The target was a SET domain-containing protein from Bacteroidota, possibly a single domain of a longer chain.

Target sequence: MLSLPHLYVAPSDLGGRGVFTARSIPPETIIELAPVILLSAEDRVIIHETHLHDYYFQWDGNRAAIALGLGSIYNHANQANAAFKLDYEFKQIRFAAVCEISAGSEITVDYRLGAPDMKLWFTDES

Starting 93-residue minibinder: SFDLEGLSLEEQIEKVKKEARDFAKELGGVSDENIEKLADVAAEGVKEWSKSKKNQSYELLFMLMSEQMLKEYGDNEELKELFKKFIEYLMSQ

Co-folded model of the target and the binder:
């Protein structure tokens, strides 16, 4: 687990809570390596019927992941200042700045760039 | 192209139902009953997809539609084949 020392959680204008930085963050800086709790494909179906529908990331093999650390708190923005990448080998999510993030700013990601390699019940027939 | 961005939930539901109906009508040979079942499954998928905050990808949307399809009509082989063709069409957009 790795996290920058000047991250903090506060109320967000985007709703609820968000992750903020007390210091500026240069482009391409790793913000956090958040370990995940992995859930099977069957468990993903179950938690989607709970409040956890707000929090899980899509993993490979139709699995889900719940990020630890601050990983479940980052809010969405269409013009986000950070990005996430799934690290399947180390079972973590890497958050990194895509531009300079000013001191006092909320760190946001674009969740429309979602998980790769979805499998449907019929995709294995070809 | 298939794009739900910027639409309200109600608008997204109506758009996906229209896409399903238009697709089934162009394919041909699909009963009115199966056209509406396809549209309803697609709509339920959009409703479940709208709940997700950490994944707003169309991949999740298609997975949720697929889950709804199997839940409601898992024993209906004709409808499952229609659904497969519809999802392949949406992925090609």
């Amino acid at each position: 687990m790795l996290s920058l020392p000047h991250l903090y959680v506060a109320p967000s204008d985007l709703g609820g809570r968000g992750v903020f930085t007390a210091r500026s963050i240069p482009p391409e800086t790793i913000i956090e390596l958040a370990p995940v709790i992995l859930l099977s494909a069957e468990d993903r179906v179950i938690i989607h019927e709970t409040h956890l529908h707000d929090y899980y990331f899509q993993w490979d093999g139709n699995r889900a992941a719940i990020a630890l650390g601050l990983g479940s708190i980052y809010n969405h923005a269409n013009q986000a200042n950070a990005a996430f990448k799934l690290d399947y080998e180390f079972k973590q999510i890497r958050f990194a700045a895509v531009c300079e993030i000013s001191a006092g700013s909320e760190i946001t990601v674009d969740y429309r760039l979602g998980a790769p390699d979805m499998k449907l019940w019929f995709t294995d027939e070809s | 192209s298939f794009d739900l961005e910027g639409l309200s939930l109600e608008e997204q539901i109506e758009k996906v139902k229209k896409e399903a109906r238009d697709f089934a009508k162009e394919l041909g040979g699909v009963s009115d009953e199966n056209i509406e079942k396809l549209a309803d499954v697609a709509a339920e998928g959009v409703k479940e997809w709208s709940k997700s905050k950490k994944n707003q990808s169309y991949e999740l949307l298609f997975m949720l539609m697929s889950e709804q399809m199997l839940k409601e009509y898992g024993d209906n082989e004709e409808l499952k084949e229609l659904f497969k063709k519809f999802i392949e069409y949406l992925m090609s957009q």

The site on the target comprised helical residues R44, H48 and H53 to Y55, strand residues F57 and Q58, and loop residues including Y56, S72, Y111, R112, M118, L120, W121 and F122. The binder met it mainly through helices 2 to 4 and the loop preceding helix 3. All structures and binding effects reported here were computed, not measured. Each mutant was built on and compared with the best design so far, termed the reference.

The first mutant combined M63N and E88M. Binder M63, in helix 3, had packed against target R44, Q58, N62 and M118, while E88 grazed target F122. Predicted affinity was lower. No reliable pose emerged, though a short, polar asparagine would plausibly fill the methionine's space poorly.

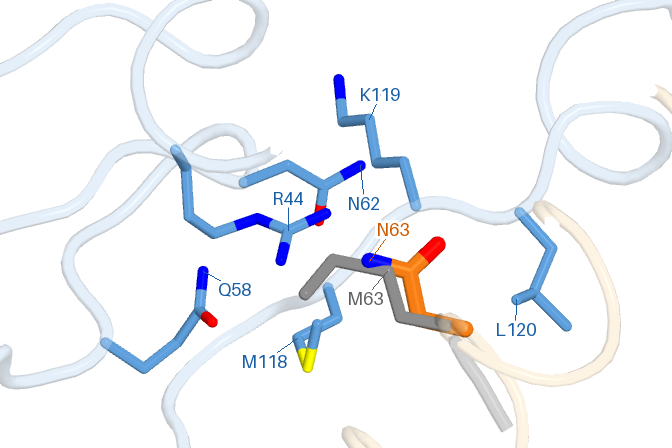
M63N beside target R44, Q58, N62 and M118, with the old side chain gray, the new one orange and target residues blue. In every panel, a dashed line is a polar contact in that particular model; the text counts only contacts that most of the models share.

L64M and M69V both altered helix 3, where L64 had rested on target H48 and M69 had no lasting target contact. The computed effect on binding was positive. M64 stayed on H48, V69 brushed target W121, and binder S52 and K54 gained hydrogen bonds to the target backbone. Subtle repacking may have helped, and this mutant became the reference.

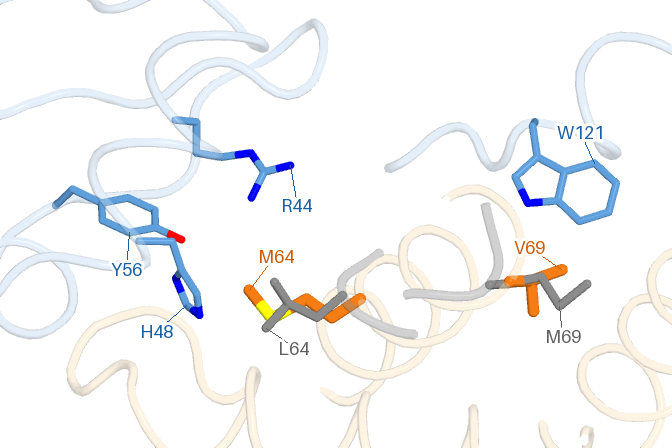
L64M and M69V with target R44, H48, Y56 and W121.

S57R was paired with K80D. Loop residue S57 had lightly touched target Y111, R112 and A115, and K80, in helix 4, had lain against target W121. The predicted effect was much weaker binding. The pose was uncertain, but arginine might crowd the loop and repel R112, while aspartate lacks lysine's long aliphatic stem.

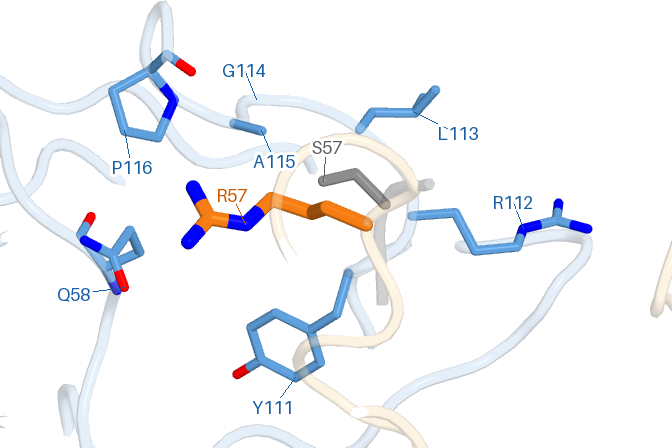
S57R, overlaid on the reference pose, near target Y111, R112 and A115.

M64H and L70M replaced helix 3 residues that contacted target H48 and W121, respectively. Modelled in complex, this mutant appeared to bind more strongly. Both contacts persisted, binder E48 added a hydrogen bond to target H48, and binder N55 settled against target F57. Flexible methionine may suit the tryptophan ring, although neither substitution was isolated. The mutant became the reference.

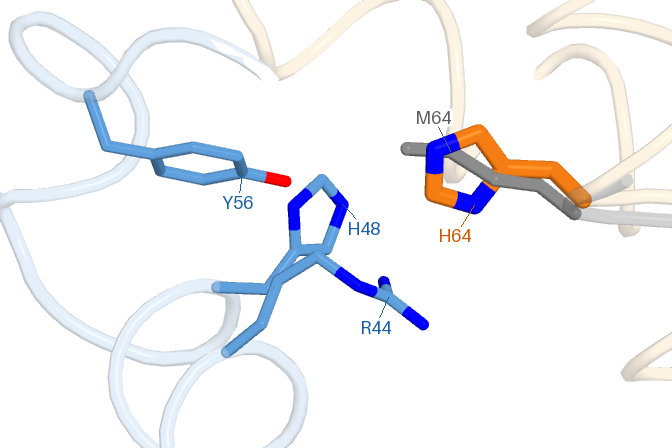
M64H with target R44, H48 and Y56.

K51N came with N55T. At the end of helix 2, K51 had touched target H48 and H53 and paired with target E49; loop residue N55 had packed on target F57 and Q58 and hydrogen-bonded to the Y56 and Q58 backbone. The predicted complex was far less stable. N51 held H53 but lost the salt bridge, T55 only skimmed Y56, and binder Q56 lost its backbone bond to target Y111. Branched threonine probably could not reproduce the asparagine's bonding geometry.

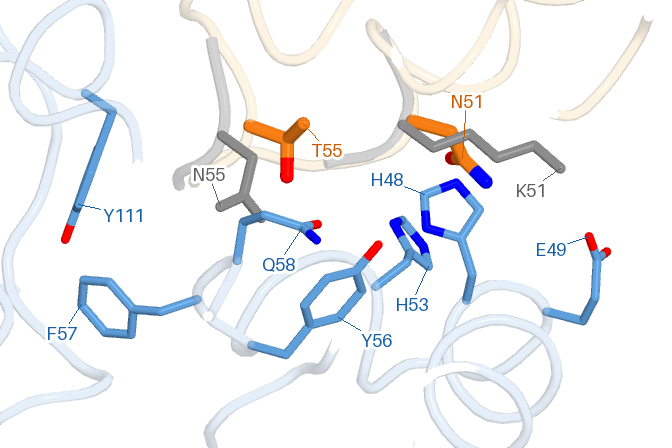
K51N and N55T with target E49, H53, Y56, F57 and Q58.

In the E48Y and K54V mutant, the former glutamate had hydrogen-bonded to target H48. The lysine had lain among target Y55, Y56, F57 and Y111, bonding to the backbone of D54 and S72. Predicted affinity fell sharply. Y48 gained a hydrogen bond to target R44, whereas V54 kept the aromatic contacts but lost the backbone bonds. This pocket seemingly needed a long chain with a polar tip.

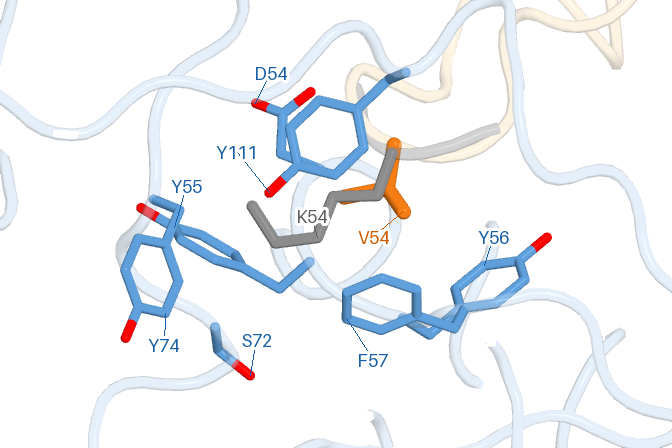
K54V among target D54, Y55, Y56, F57, S72 and Y111.

E48K and K53L changed the glutamate bonded to target H48 and a loop lysine salt-bridged to target D54. The computed effect was strongly negative. K48 paired with target E49 but lost the side-chain bond to H48, and L53 touched D54 without a charge to offer. The new salt bridge apparently did not offset these losses.

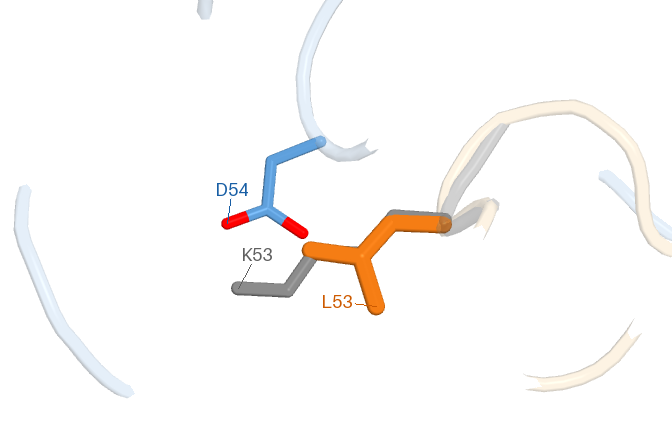
K53L beside target D54.

K53E and K54H replaced the adjacent loop lysines, one paired with target D54 and the other lodged in the aromatic pocket. Binding was expected to become much weaker. No dependable pose was found; glutamate could repel D54, and histidine probably lacked lysine's reach.

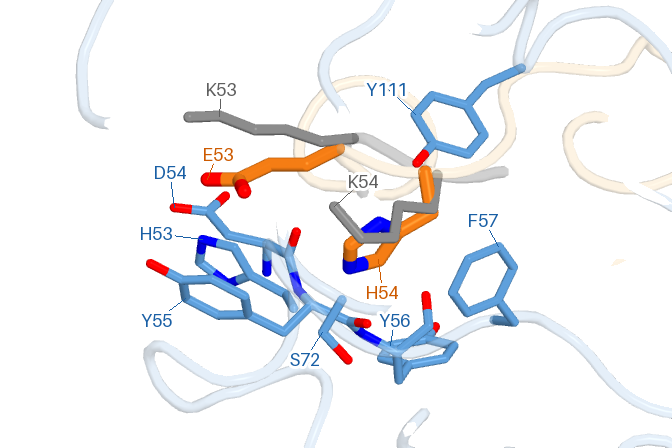
K53E and K54H, overlaid on the reference pose, near target D54, Y56, S72 and Y111.

L60F and H64M lay a turn apart on helix 3. L60 had contacted target Q58, P116 and M118, and H64 had contacted target H48. The modelled mutant was seemingly a stronger binder. F60 kept Q58 and M118 and extended to target H48 and Y56, while M64 remained on H48. The larger ring probably filled the space between these residues better. Both substitutions entered the reference.

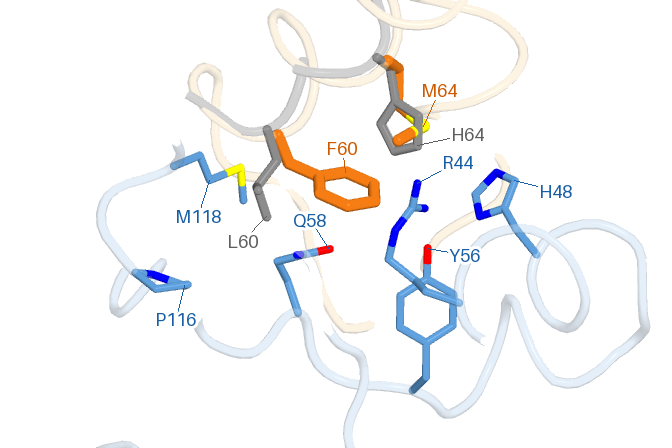
L60F and H64M with target H48, Y56, Q58 and M118.

K51T was combined with S66M. Binder K51 had packed on target H53 and bonded to it through its backbone, and S66, in helix 3, had hydrogen-bonded to target W121. The computed complex was less stable. T51 kept only a side-chain bond to H53, and M66 traded its hydrogen bond for packing on W121 and F122. Binder F60 slipped off target H48 and M118, suggesting an unfavorable shift of the helix.

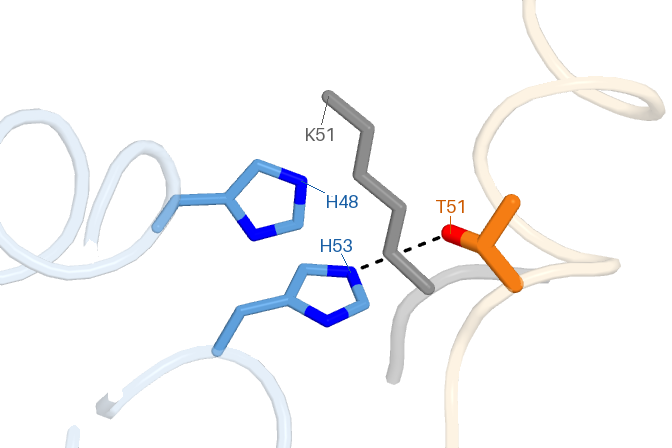
K51T with target H48 and H53.

K51A and I87V shortened the side chains lying against target H53 and, from helix 4, target F122. Predicted affinity declined. Both smaller residues retained their partners, so the contacts did not explain the result, although less surface may have been buried.

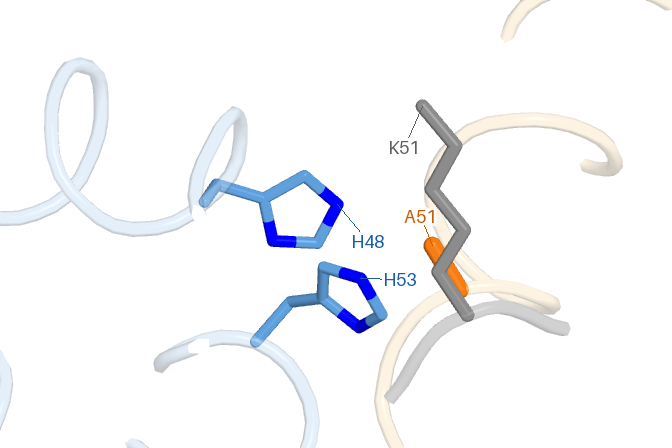
K51A with target H48 and H53.

E59R and E67F removed two helix 3 glutamates: E59 had grazed target M118, and E67 had formed a salt bridge with target R44. The predicted effect on binding was negative. R59 packed on M118 and bonded to the target P116 backbone, but F67 found no stable partner. Loss of the salt bridge probably outweighed the gains.

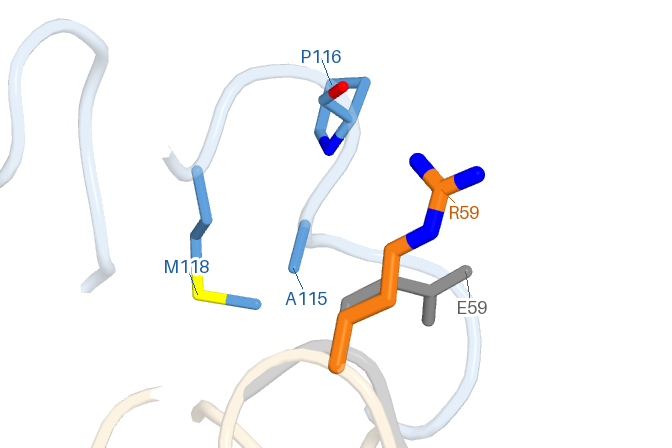
E59R near target A115, P116 and M118.

N34D and E59S changed a helix 2 residue without steady target contact and the glutamate at the edge of target M118. Binding was expected to be about as strong as before. D34 stayed clear of the target and S59 only brushed target P116 to M118, consistent with both positions being peripheral. The reference was retained.

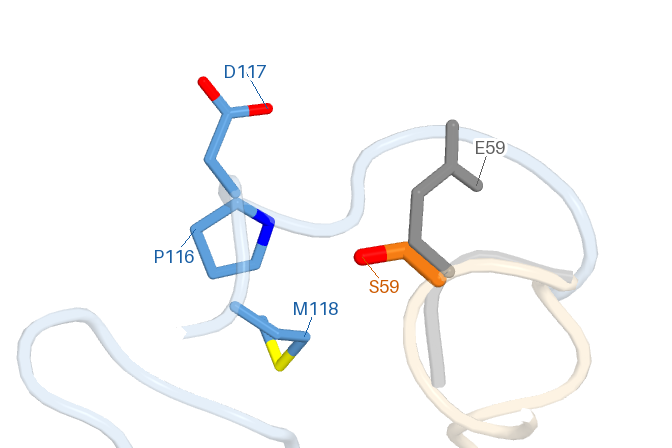
E59S near target P116, D117 and M118.

Q56N accompanied M63I. Loop residue Q56 had contacted target H76, Y111 and R112, with a backbone bond to Y111, while M63 had spanned target R44, Q58, M118 and L120. Modelled in complex, the mutant appeared to bind more weakly. N56 no longer reached H76, and I63 lost R44 and Q58. Both replacements were probably too short.

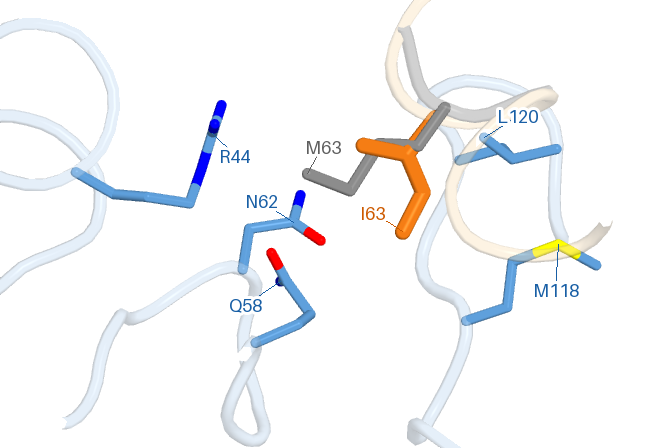
M63I with target R44, Q58, M118 and L120.

F60D and M63E put acids into helix 3 in place of residues that together covered target R44, H48, Y56, Q58, M118 and L120. The complex was predicted to be far less stable. D60 barely met Q58, and E63 kept only Q58 and L120. Lost packing and the cost of burying carboxylates were the likely causes.

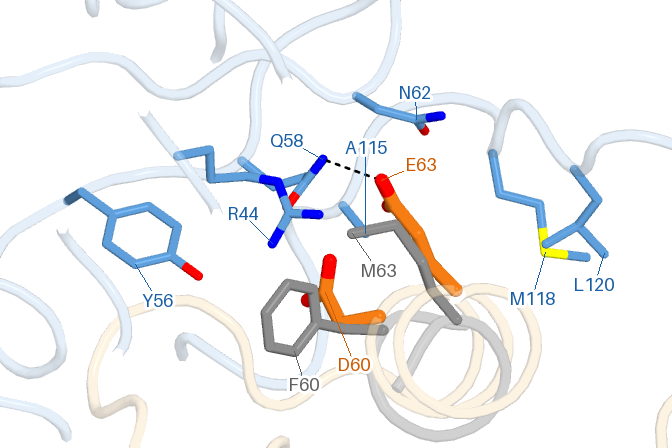
F60D and M63E with target R44, Y56, Q58, M118 and L120.

F60L and F83Y altered the ring contacting target H48, Y56, Q58 and M118 and a helix 4 ring lying on target W121 and F122. Computed affinity was much lower. Y83 kept its partners, but L60 lost H48 and Y56, and binder M63 lost target R44 and L120. This pointed to position 60, though a penalty from the tyrosine hydroxyl remained possible.

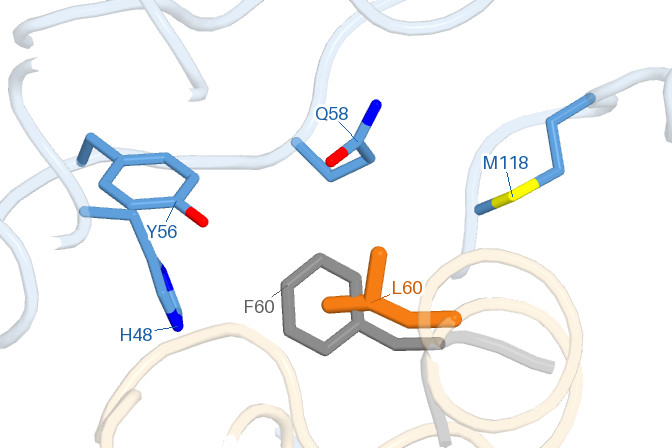
F60L with target H48, Y56, Q58 and M118.

F60L, replacing the same ring, was also combined with M70K, whose methionine had packed on target W121. The modelled effect was strongly negative. K70 still touched W121, while L60 again failed to reach target H48 and Y56. The repeated loss supported a role for phenylalanine, although the added charge may have contributed.

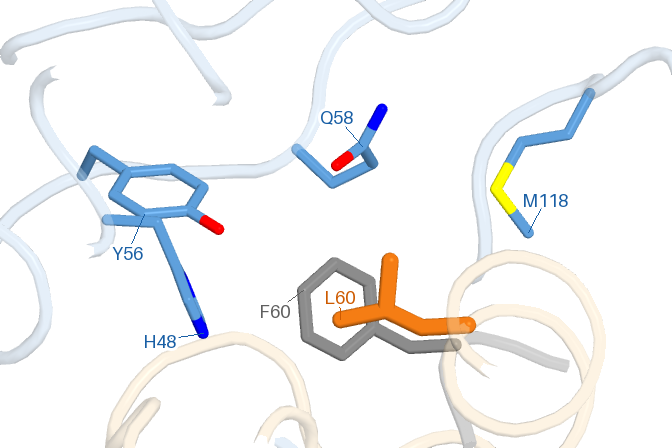
F60L, from the mutant carrying M70K, with target H48, Y56, Q58 and M118.

K51E and F83L replaced the lysine against target H53 and the phenylalanine against target W121 and F122. The expected effect was weaker binding. E51 lost the backbone bond to H53, and L83 lost F122. Leucine was presumably too small to cover both aromatic rings.

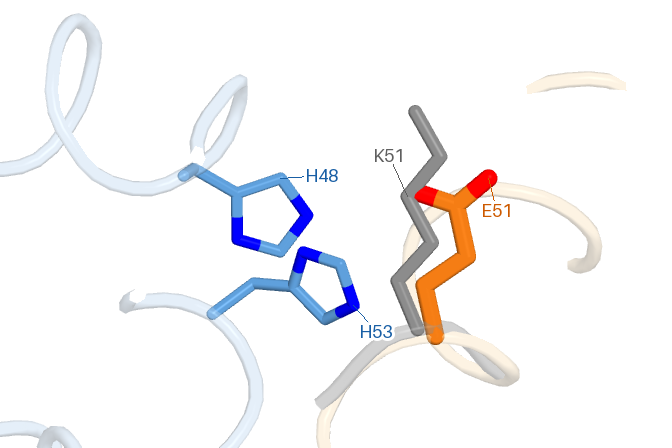
K51E with target H48 and H53.

E59N and E67K changed the glutamates that grazed target M118 and paired with target R44, respectively. The modelled mutant was seemingly a weaker binder. N59 packed on M118, but K67 placed a positive charge near R44. Since position 59 had tolerated serine, the charge reversal was the more probable cause.

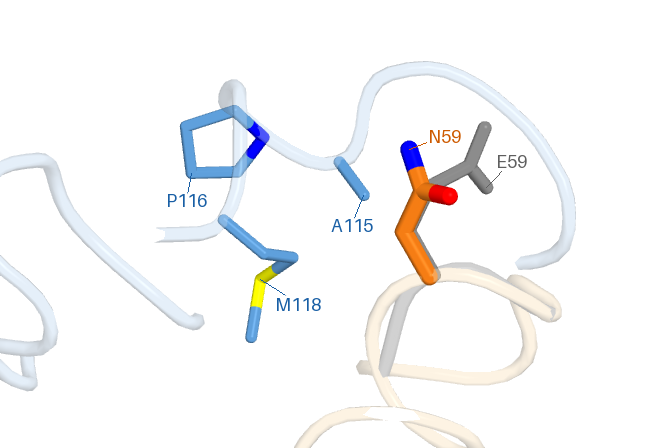
E59N near target A115, P116 and M118.

The best design overall was the reference established by L60F and H64M. It differed from the start by L60F, L64M, M69V and L70M, had a confidently modelled interface, and was predicted to bind far better.

Final sequence: SFDLEGLSLEEQIEKVKKEARDFAKELGGVSDENIEKLADVAAEGVKEWSKSKKNQSYEFLFMMMSEQVMKEYGDNEELKELFKKFIEYLMSQ

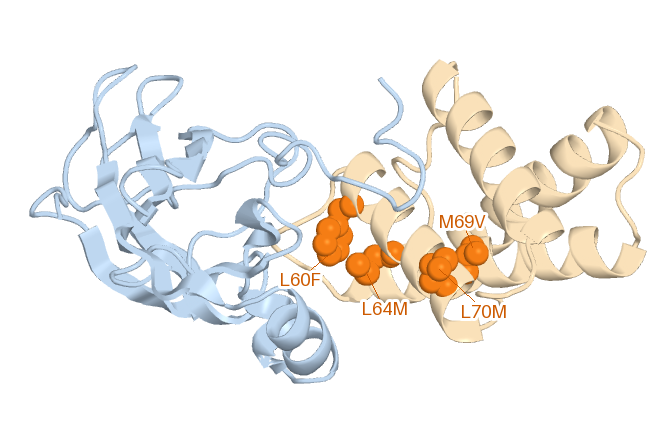
The final complex, with the target pale blue, the binder pale orange and side chains differing from the start as orange spheres.

Because substitutions came in pairs, the preferences at single positions remained inferences. On helix 3, the predictions favored an aromatic ring at binder position 60, bridging target H48, Y56, Q58 and M118, and long, uncharged side chains at 63 and 64. They also favored glutamate at 67, opposite target R44. Target W121 and F122 were best covered by binder M70, F83, I87 and the aliphatic stems of K80 and K84.

In the loop, the predictions favored K54 reaching through the aromatic pocket to the target backbone, N55 bonding to the backbone of target Y56 and Q58, Q56 against target Y111, and K53 beside target D54. Binder E48 and K51 were best retained against target H48 and H53, whereas positions 34 and 59 appeared tolerant. The changes to avoid were acids or shorter side chains at 60 and 63, positive charge at 67, and loop substitutions that gave up hydrogen bonds to the target backbone.